# Fitting a nanobody to a C39 peptidase domain

A protein surface that mixes hydrocarbon with polar groups poses a chemical problem: a binder gains by covering nonpolar side chains, but pays for each polar group it strips of water and leaves without a partner. The site studied here, on a cysteine peptidase family C39 domain-containing protein from Gammaproteobacteria, spread such a mixture across helix, strands and loops.

Target sequence: MDSCHKIDYGLYALEILAQYHNVSVNLEEIKHRFDTDGTGLGLTSWLLAAKSLELKVKQVKKTIDRLNFISLPALVWREDGRHFILTKVSKEANRYLIFDLEQRNPRVLEQSEFEALYQGHIIL

Starting nanobody (VHH): QLQLVESGGGLVQAGGSMRLSCAASRNVFLLEVGWHRQAPGKQRELVAKIVLIFTNYADSVKGRFTISRDNTKNTVYLQMNSLKVEDTAVYYCAAYDFSSDEDYWGQGTQVTVSS

The two are predicted to dock like this:
């Protein structure tokens, strides 16, 4: 865990999704408007920030077997703040391609690995 | 399949600037895209890469080179400033698709820095 400054992976995710949709984002302005206590964006604040950028987002609860039918990339929301981006699902291979925001690397996860990380909440 | 076509190489004087372009045949936002170079008699080395919003650079080019991407044009750029003779090499655009474990390479473009 970073001891000097808490990293807000939701803020990284917001920038990534905005760029994917060709939307410019000023992260300092977002932080000023939506992270007023400096502890990072909660789910509600994150959704408000994304909507202020005109991103069409909604949080849903979905079981893993429904994930191969959703539009990707999508942000997997975790209660501990260690969110990640789901970029591809291969149901035939039981493989999940994610982007690990902490390690800043893509990872290919097998079923059991993905089950260990996925808490049922995803932002479309 | 993914096709990559480099352009922008040529001759440039030391201290000068040059921008390389890598045109992709489809969107590459979710792929790792990078520039590699190979000087005569040397191994190919990574120069810069971009994955989503994150960039990485070889130590020898930090502060002089900038990688960027324009998603609307499916194009990745390498802006090279303060060029040195040791930057002389063939520069290759490469993309890696983690979902298929496949590498894609362009044909390369020559950059020659004269003193």
């Amino acid at each position: 865990m970073d001891s000097c400054h808490k990293i807000d992976y939701g803020l990284y995710a917001l920038e990534i999704l905005a760029q994917y949709h060709n939307v410019s984002v000023n992260l300092e302005e977002i932080k000023h408007r939506f992270d007023t206590d400096g502890t990072g964006l909660g789910l509600t604040s994150w959704l408000l920030a994304a909507k202020s950028l005109e991103l069409k987002v909604k949080q849903v609860k979905k079981t893993i077997d429904r994930l191969n039918f959703i539009s990707l990339p999508a942000l997997v929301w975790r209660e501990d703040g260690r969110h990640f981006i789901l970029t591809k699902v291969s149901k035939e291979a039981n493989r999940y391609l994610i982007f690990d925001l902490e390690q800043r690397n893509p990872r290919v996860l097998e079923q059991s690995e993905f089950e260990a990380l996925y808490q049922g909440h995803i932002i479309l | 399949q993914l096709q990559l076509v480099e352009s922008g190489g040529g001759l440039v004087q030391a201290g000068g600037s040059m921008r390389l372009s890598c045109a992709a045949s489809r969107n590459v936002f979710l792929l790792e895209v990078g520039w590699h170079r190979q000087a005569p008699g040397k191994q190919r080395e990574l120069v810069a890469k971009i994955v989503l919003i994150f960039t990485n650079y070889a130590d020898s080019v930090k502060g002089r080179f900038t990688i960027s991407r324009d998603n609307t044009k499916n194009t990745v750029y390498l802006q090279m400033n303060s060029l040195k003779v040791e930057d002389t090499a063939v520069y290759y655009c490469a993309a890696y698709d983690f979902s298929s474990d496949e590498d894609y390479w362009g044909q390369g473009t020559q950059v020659t820095v004269s003193s």

Numbering runs sequentially along each chain and follows no antibody scheme. All structures and binding outcomes here were predictions, with no experimental measurements behind them.

At the start, the binder's Phe29 in CDR1 and Ile53 in CDR2 lay against the target helix bearing Ile16 and Gln19. Other CDR2 residues covered target Phe99 on a strand, while CDR3 reached target Lys88 and Pro106. Each variant was built on the best design so far, called the incumbent, and compared with it.

## 1. Phe54Tyr and Phe98Ala

After Phe54Tyr and Phe98Ala, the modelled interface was plausibly as stable as before. In CDR2, Tyr54 kept the old ring's contacts with target Phe99 and Arg104 but lost target Tyr12. In CDR3, alanine still reached target Pro106, suggesting that this contact did not require a ring. The starting design remained the incumbent.

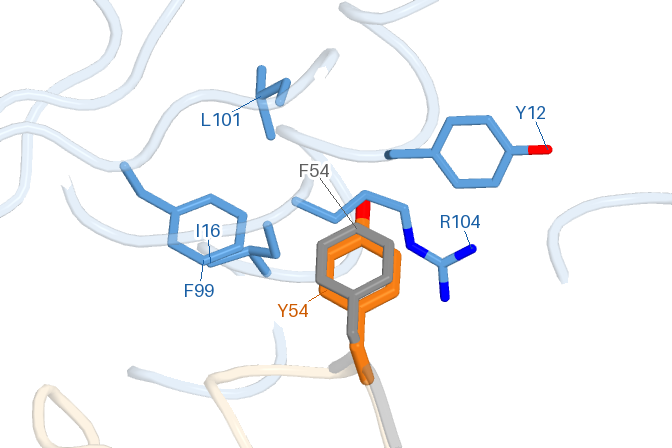
Phe54Tyr near target Tyr12, Phe99 and Arg104, with the old side chain gray, the new one orange and target residues blue. Only one of the repeated predictions is pictured each time, with dashes for its possible hydrogen bonds; the description keeps to bonds found in a majority of the models.

## 2. Leu30Phe and Phe54Tyr

Leu30Phe with Phe54Tyr weakened predicted binding. In CDR1, Leu30 had touched only target Pro73, and phenylalanine added target Tyr20 and Thr87. Meanwhile, binder positions 53 and 54 both lost target Tyr12. With gains as well as losses, the contacts did not clearly explain the decline, and the pair was dropped.

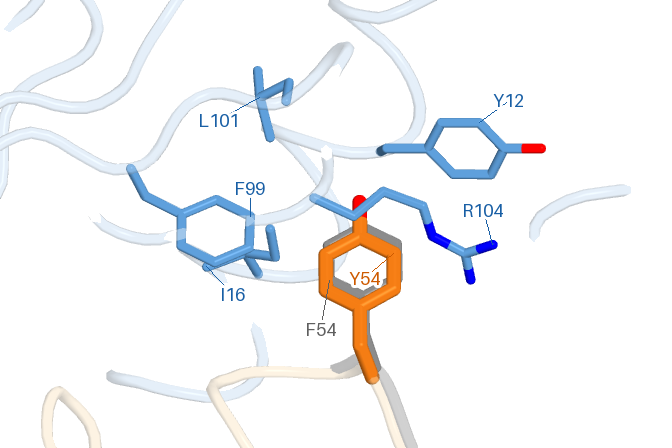
Phe54Tyr beside target Tyr12, Ile16, Phe99 and Arg104.

## 3. Leu30Phe and Leu52Ala

The prediction for Leu30Phe with Leu52Ala read: probably a better binder. Phe30 extended beyond target Pro73 to Ile16, Tyr20, Thr87 and Phe99, bridging helix and strands. In CDR2, Ala52 kept target Phe99 but gave up Ile16, while the binder's framework residues Asn71 and Thr72 gained hydrogen bonds and packing, respectively, around target Tyr20 and Asn22.

Trimming residue 52 may have let the new ring settle onto nonpolar surface that Leu52 had covered, although this variant also lacked the previous one's Tyr54. Both mutations were carried forward.

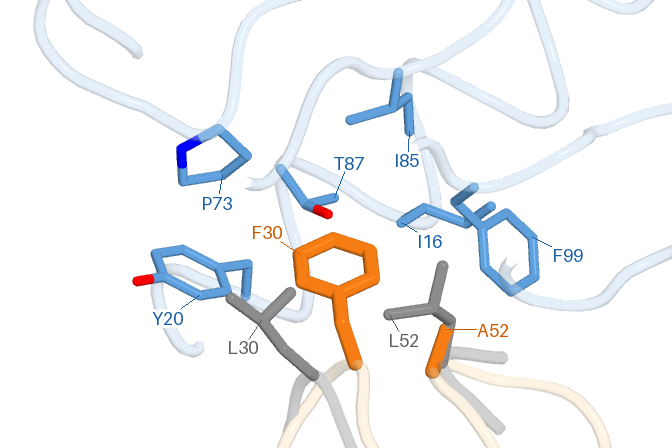
Leu30Phe and Leu52Ala among target Ile16, Tyr20, Pro73, Thr87 and Phe99.

## 4. Glu32Pro and Phe98Ala

Should Glu32Pro and Phe98Ala be adopted, the prediction ran, the target would be held more tightly. Glu32 in CDR1 had lacked a lasting partner, whereas proline rested against target Pro106. Ala98 kept that same partner but lost target Asn105, and the binder's Phe30 gained target Ile85.

Proline removes a charge and restricts the backbone, either of which might have helped beside a nonpolar target residue, but its share could not be separated from alanine's. Both mutations entered the incumbent.

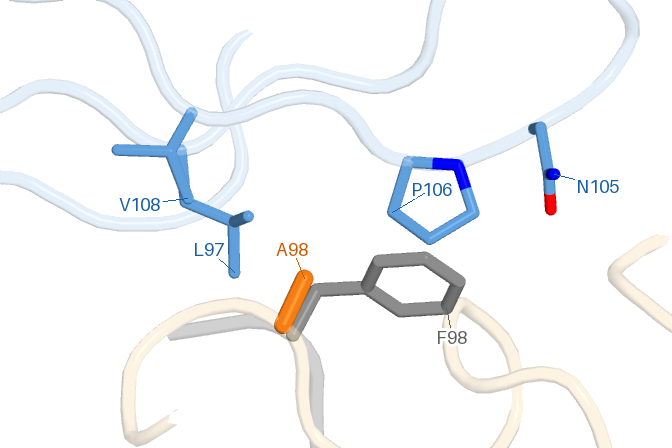
Phe98Ala beside target Leu97, Asn105, Pro106 and Val108.

## 5. Phe30Tyr and Phe54Arg

The computed outcome of Phe30Tyr and Phe54Arg for target engagement was a loss. Tyr30 kept all of phenylalanine's partners, but its hydroxyl found no hydrogen bond to the target. Arg54 left target Ile16 and Phe99 and formed hydrogen bonds to target Asn105 and the Arg104 backbone. Those bonds may not have repaid the cost of removing water from the new polar groups. The incumbent stood.

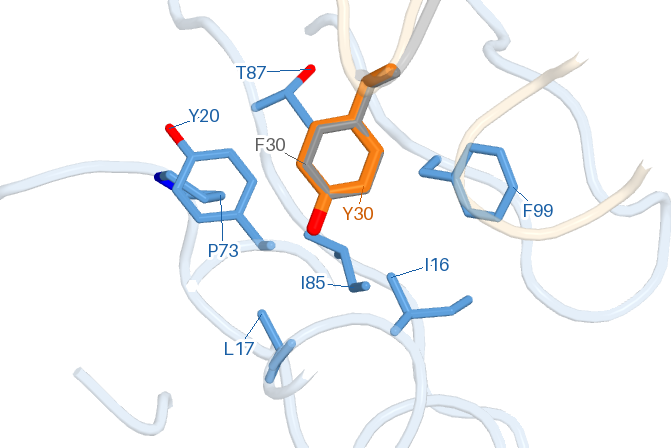
Phe30Tyr among target Ile16, Tyr20, Pro73, Ile85 and Phe99.

## 6. Phe30Leu and Ile53Gly

Judged against the incumbent, the variant with Phe30Leu and Ile53Gly had a far looser predicted hold. Leu30 lost target Ile16, Ile85 and Thr87. Ile53 had covered target Glu15, Ile16 and Gln19, whereas glycine only grazed Gln19. Withdrawing hydrocarbon from both loops probably left the helix poorly covered, and neither mutation was kept.

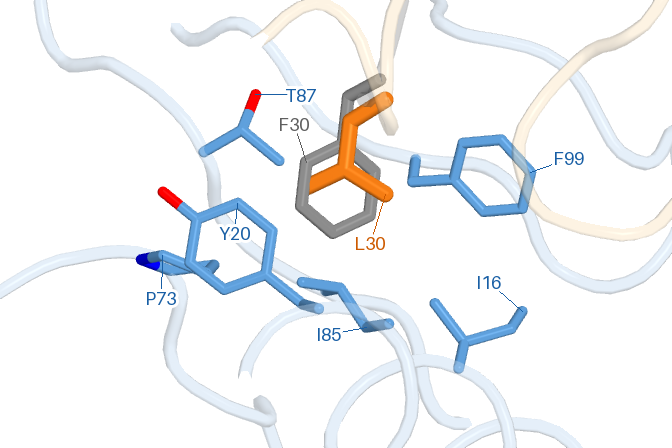
Phe30Leu among target Ile16, Tyr20, Pro73, Ile85 and Thr87.

## 7. Phe30Ser and Phe54Gln

With Phe30Ser and Phe54Gln, the interface was predicted to be much less stable. Both original rings had rested on target Ile16 and Phe99, nonpolar side chains that serine and glutamine would be expected to cover poorly. The variant could not be placed reliably on the target, so its contacts were unknown. It was set aside.

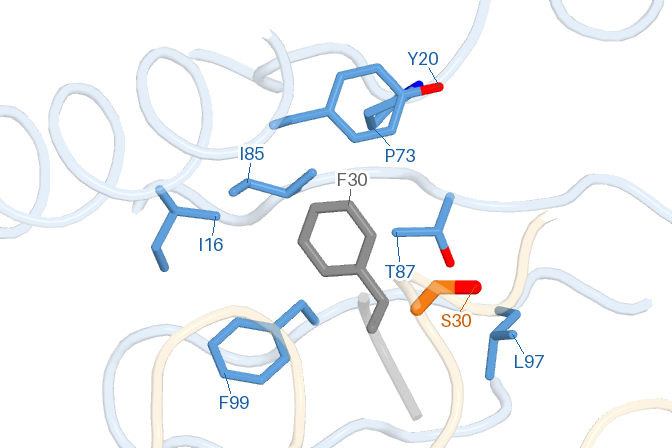
Phe30Ser with target Ile16, Tyr20, Pro73 and Phe99.

## 8. Phe29Tyr and Phe30Glu

Phe29Tyr with Phe30Glu greatly weakened modelled binding. Tyr29 gained hydrogen bonds to target Gln19 and the Ile16 backbone, but lost target Tyr20. Glu30 retained only target Thr87, and framework contacts with target Tyr20 and Asn22 disappeared. A carboxylate was probably a poor match for this largely nonpolar patch, though the pairing left tyrosine's own effect unresolved. Neither was retained.

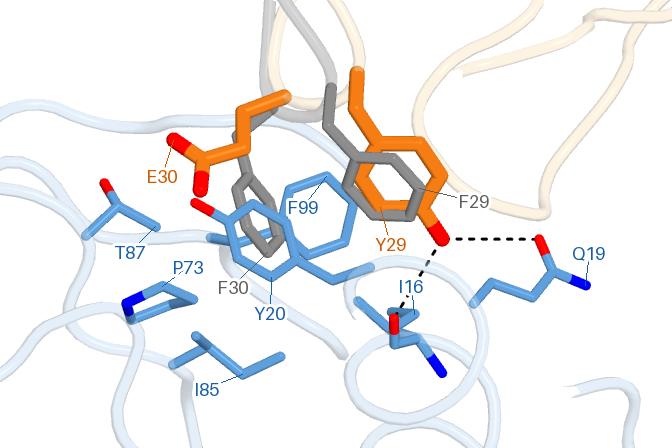
Phe29Tyr and Phe30Glu near target Ile16, Gln19, Tyr20 and Thr87.

## 9. Phe30Leu and Pro32Glu

Phe30Leu with Pro32Glu, which restored the starting CDR1, was computed to be probably a worse binder. Leu30 reached only target Tyr20 and Thr87. Glu32 still touched target Pro106, so that contact was not unique to proline. Leucine's smaller footprint offered a plausible explanation, with the restored charge or flexibility at position 32 perhaps contributing. The incumbent was unchanged.

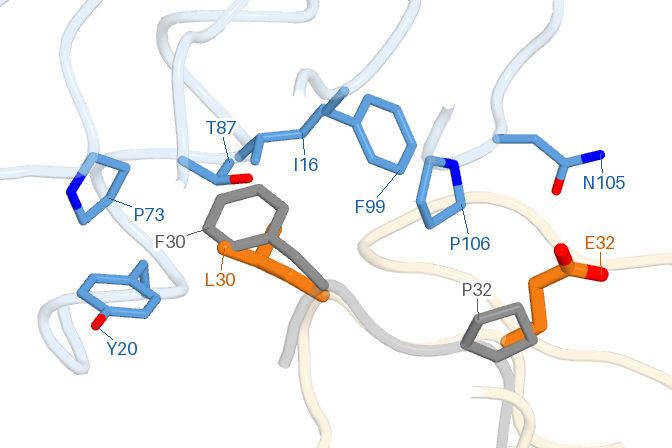
Phe30Leu and Pro32Glu near target Tyr20, Thr87 and Pro106.

## 10. Pro32Val and Ser99Met

Were Pro32Val and Ser99Met adopted, the target would be expected to be held about equally tightly. Valine preserved the contact with target Pro106. In CDR3, Ser99 had only brushed the strands, whereas methionine lay against target Lys88, Arg95, Tyr96 and Leu97 and made a backbone hydrogen bond to Arg95. The added contact brought no net benefit, perhaps because ordering a flexible side chain has a cost. The pair was not kept.

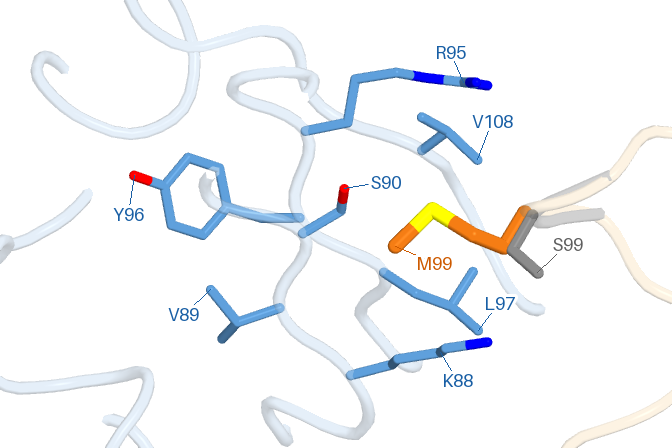
Ser99Met beside target Lys88, Arg95, Tyr96 and Leu97.

## 11. Asn27Tyr and Phe29Asp

For predicted engagement of the target, Asn27Tyr and Phe29Asp amounted to a large loss. In CDR1, Asn27 had only skimmed target Tyr20, while Phe29 had covered target Ile16, Gln19 and Tyr20. No trustworthy bound arrangement emerged, and the variant was dropped. Exchanging that ring for a short, charged side chain was a likely cause, but there were no new contacts against which to check it.

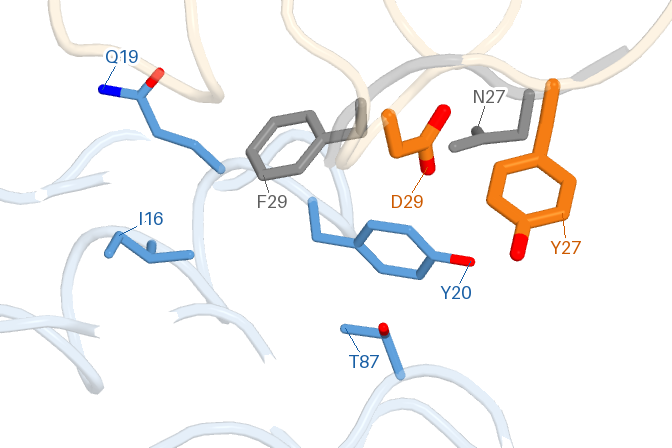
Asn27Tyr and Phe29Asp laid onto the incumbent's pose, near target Ile16, Gln19 and Tyr20.

## 12. Phe29Gly and Ile53Gly

Compared with the incumbent, Phe29Gly with Ile53Gly gave a much looser modelled grip. Gly29 made no persistent contact, and Gly53 scarcely reached target Gln19. Between them, the original side chains had covered target Glu15, Ile16, Gln19 and Tyr20. Glycine removed this helix packing and may also have made both loops more mobile. The incumbent stayed.

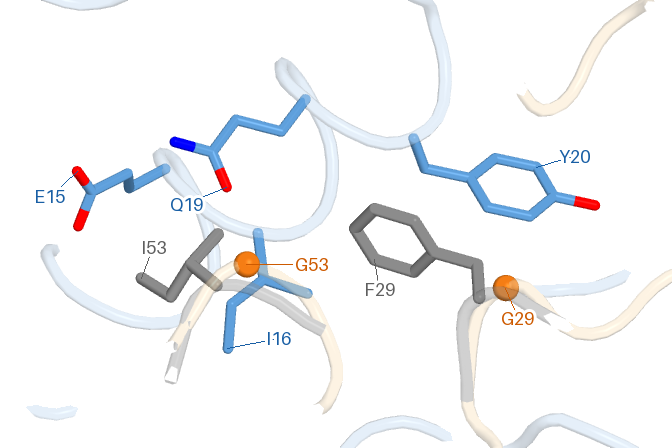
Phe29Gly and Ile53Gly beside target Glu15, Ile16, Gln19 and Tyr20.

## 13. Phe30Ser and Val51Tyr

After Phe30Ser and Val51Tyr, the computed interface was plausibly far less stable. Val51 in CDR2 had shared target Phe99 with the binder's Phe30, but the variant's position on the target was too uncertain to assign contacts. Lost packing at position 30 would fit variant 7, although crowding by the larger Tyr51 remained possible. Both mutations were discarded.

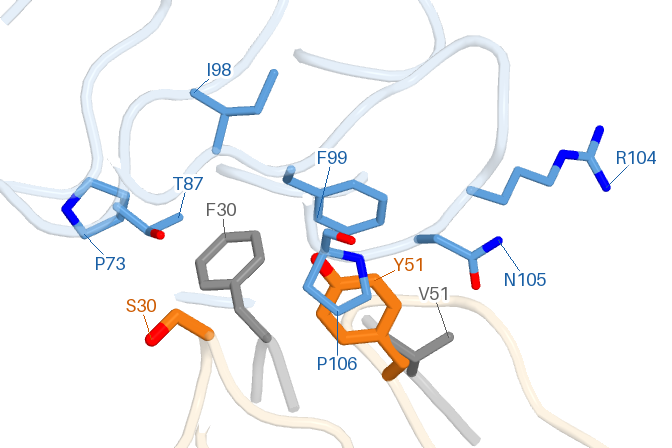
Phe30Ser and Val51Tyr with target Pro73, Thr87, Phe99 and Pro106.

## 14. Phe30Leu and Ala98Phe

Phe30Leu with Ala98Phe reduced predicted binding. Leu30 lost target Ile16, Ile85 and Phe99, while the restored Phe98 touched only target Pro106, as alanine had. The binder's Ile53 and Phe54 also lost some helix contact. A ring in CDR3 apparently did not make up for one removed from CDR1, and the incumbent remained.

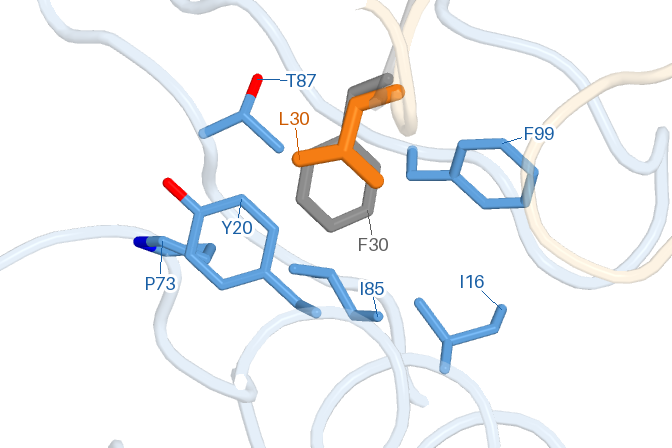
Phe30Leu near target Ile16, Tyr20, Ile85 and Phe99.

## 15. Val51Leu and Phe54Asn

The prediction for Val51Leu with Phe54Asn read: probably a neutral change. Leu51 kept target Phe99 and added Pro106, which binder residues 32 and 98 ceased to touch. Asn54 exchanged packing against target Ile16, Phe99 and Arg104 for a hydrogen bond to target Tyr12. The ring at position 54 thus seemed replaceable, at least alongside Leu51, but neither mutation was carried forward.

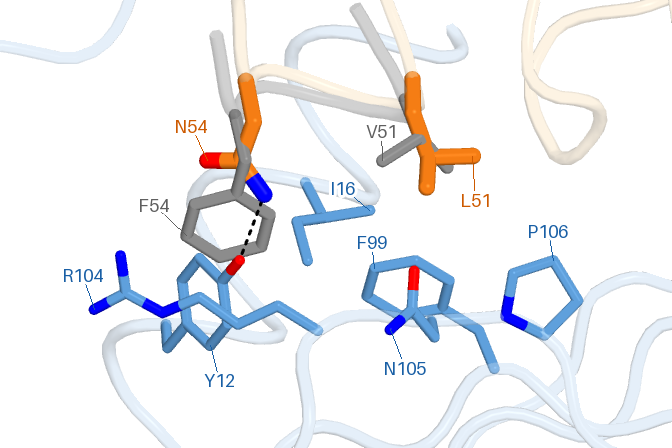
Val51Leu and Phe54Asn near target Tyr12, Phe99, Arg104 and Pro106.

## 16. Asn27Met and Ala98Trp

Had Asn27Met and Ala98Trp been adopted, the predicted hold on the target would have been far weaker. Met27 settled against target Tyr20, which asparagine had only grazed, and Trp98 found no partner beyond target Pro106. The hydrogen bond from the binder's Asn71 moved from the backbone of target Tyr20 to that of Gln19. The extra bulk may have shifted the binder, but these modest changes did not explain so large a loss.

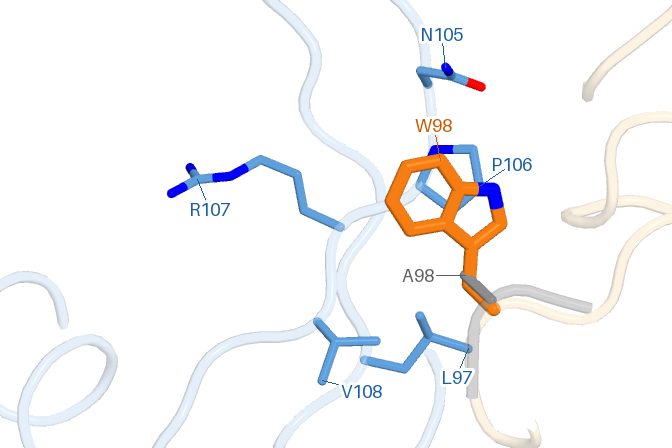
Ala98Trp beside target Leu97, Asn105, Pro106 and Val108.

## The final design and what the target wants

Variant 4 was the best design overall, carrying Leu30Phe, Glu32Pro, Leu52Ala and Phe98Ala. It was predicted to bind far better than the starting nanobody, and its interface was modelled with confidence.

Final sequence: QLQLVESGGGLVQAGGSMRLSCAASRNVFFLPVGWHRQAPGKQRELVAKIVAIFTNYADSVKGRFTISRDNTKNTVYLQMNSLKVEDTAVYYCAAYDASSDEDYWGQGTQVTVSS

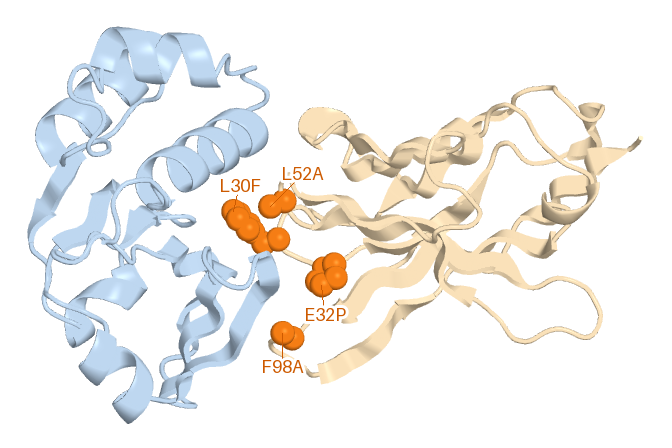
The final complex, with the target pale blue, the binder pale orange and side chains that differ from the start as orange spheres.

Because mutations came in pairs, preferences at single positions remained inferences. Above all, the predictions favored nonpolar coverage of the target's helix and neighbouring strands. Phenylalanine suited binder position 30, spanning target Ile16, Tyr20, Pro73, Ile85, Thr87 and Phe99, when accompanied by a small alanine at 52. The binder's aromatic Phe29 and branched Ile53 covered the helix, while its Asn71 hydrogen-bonded to the backbone of target Tyr20.

Near target Pro106, the predictions favored a compact nonpolar residue at binder position 32 and alanine at 98. Binder positions 51, 54 and 99 tolerated some substitutions without net gain. The predictions disfavored combinations that put glycine at 29 or 53, an acid at 29 or 30, a smaller or more polar residue at 30, or a large ring at 98. They favored preserving the packing at 29, 30 and 53 over adding hydrogen bonds around it.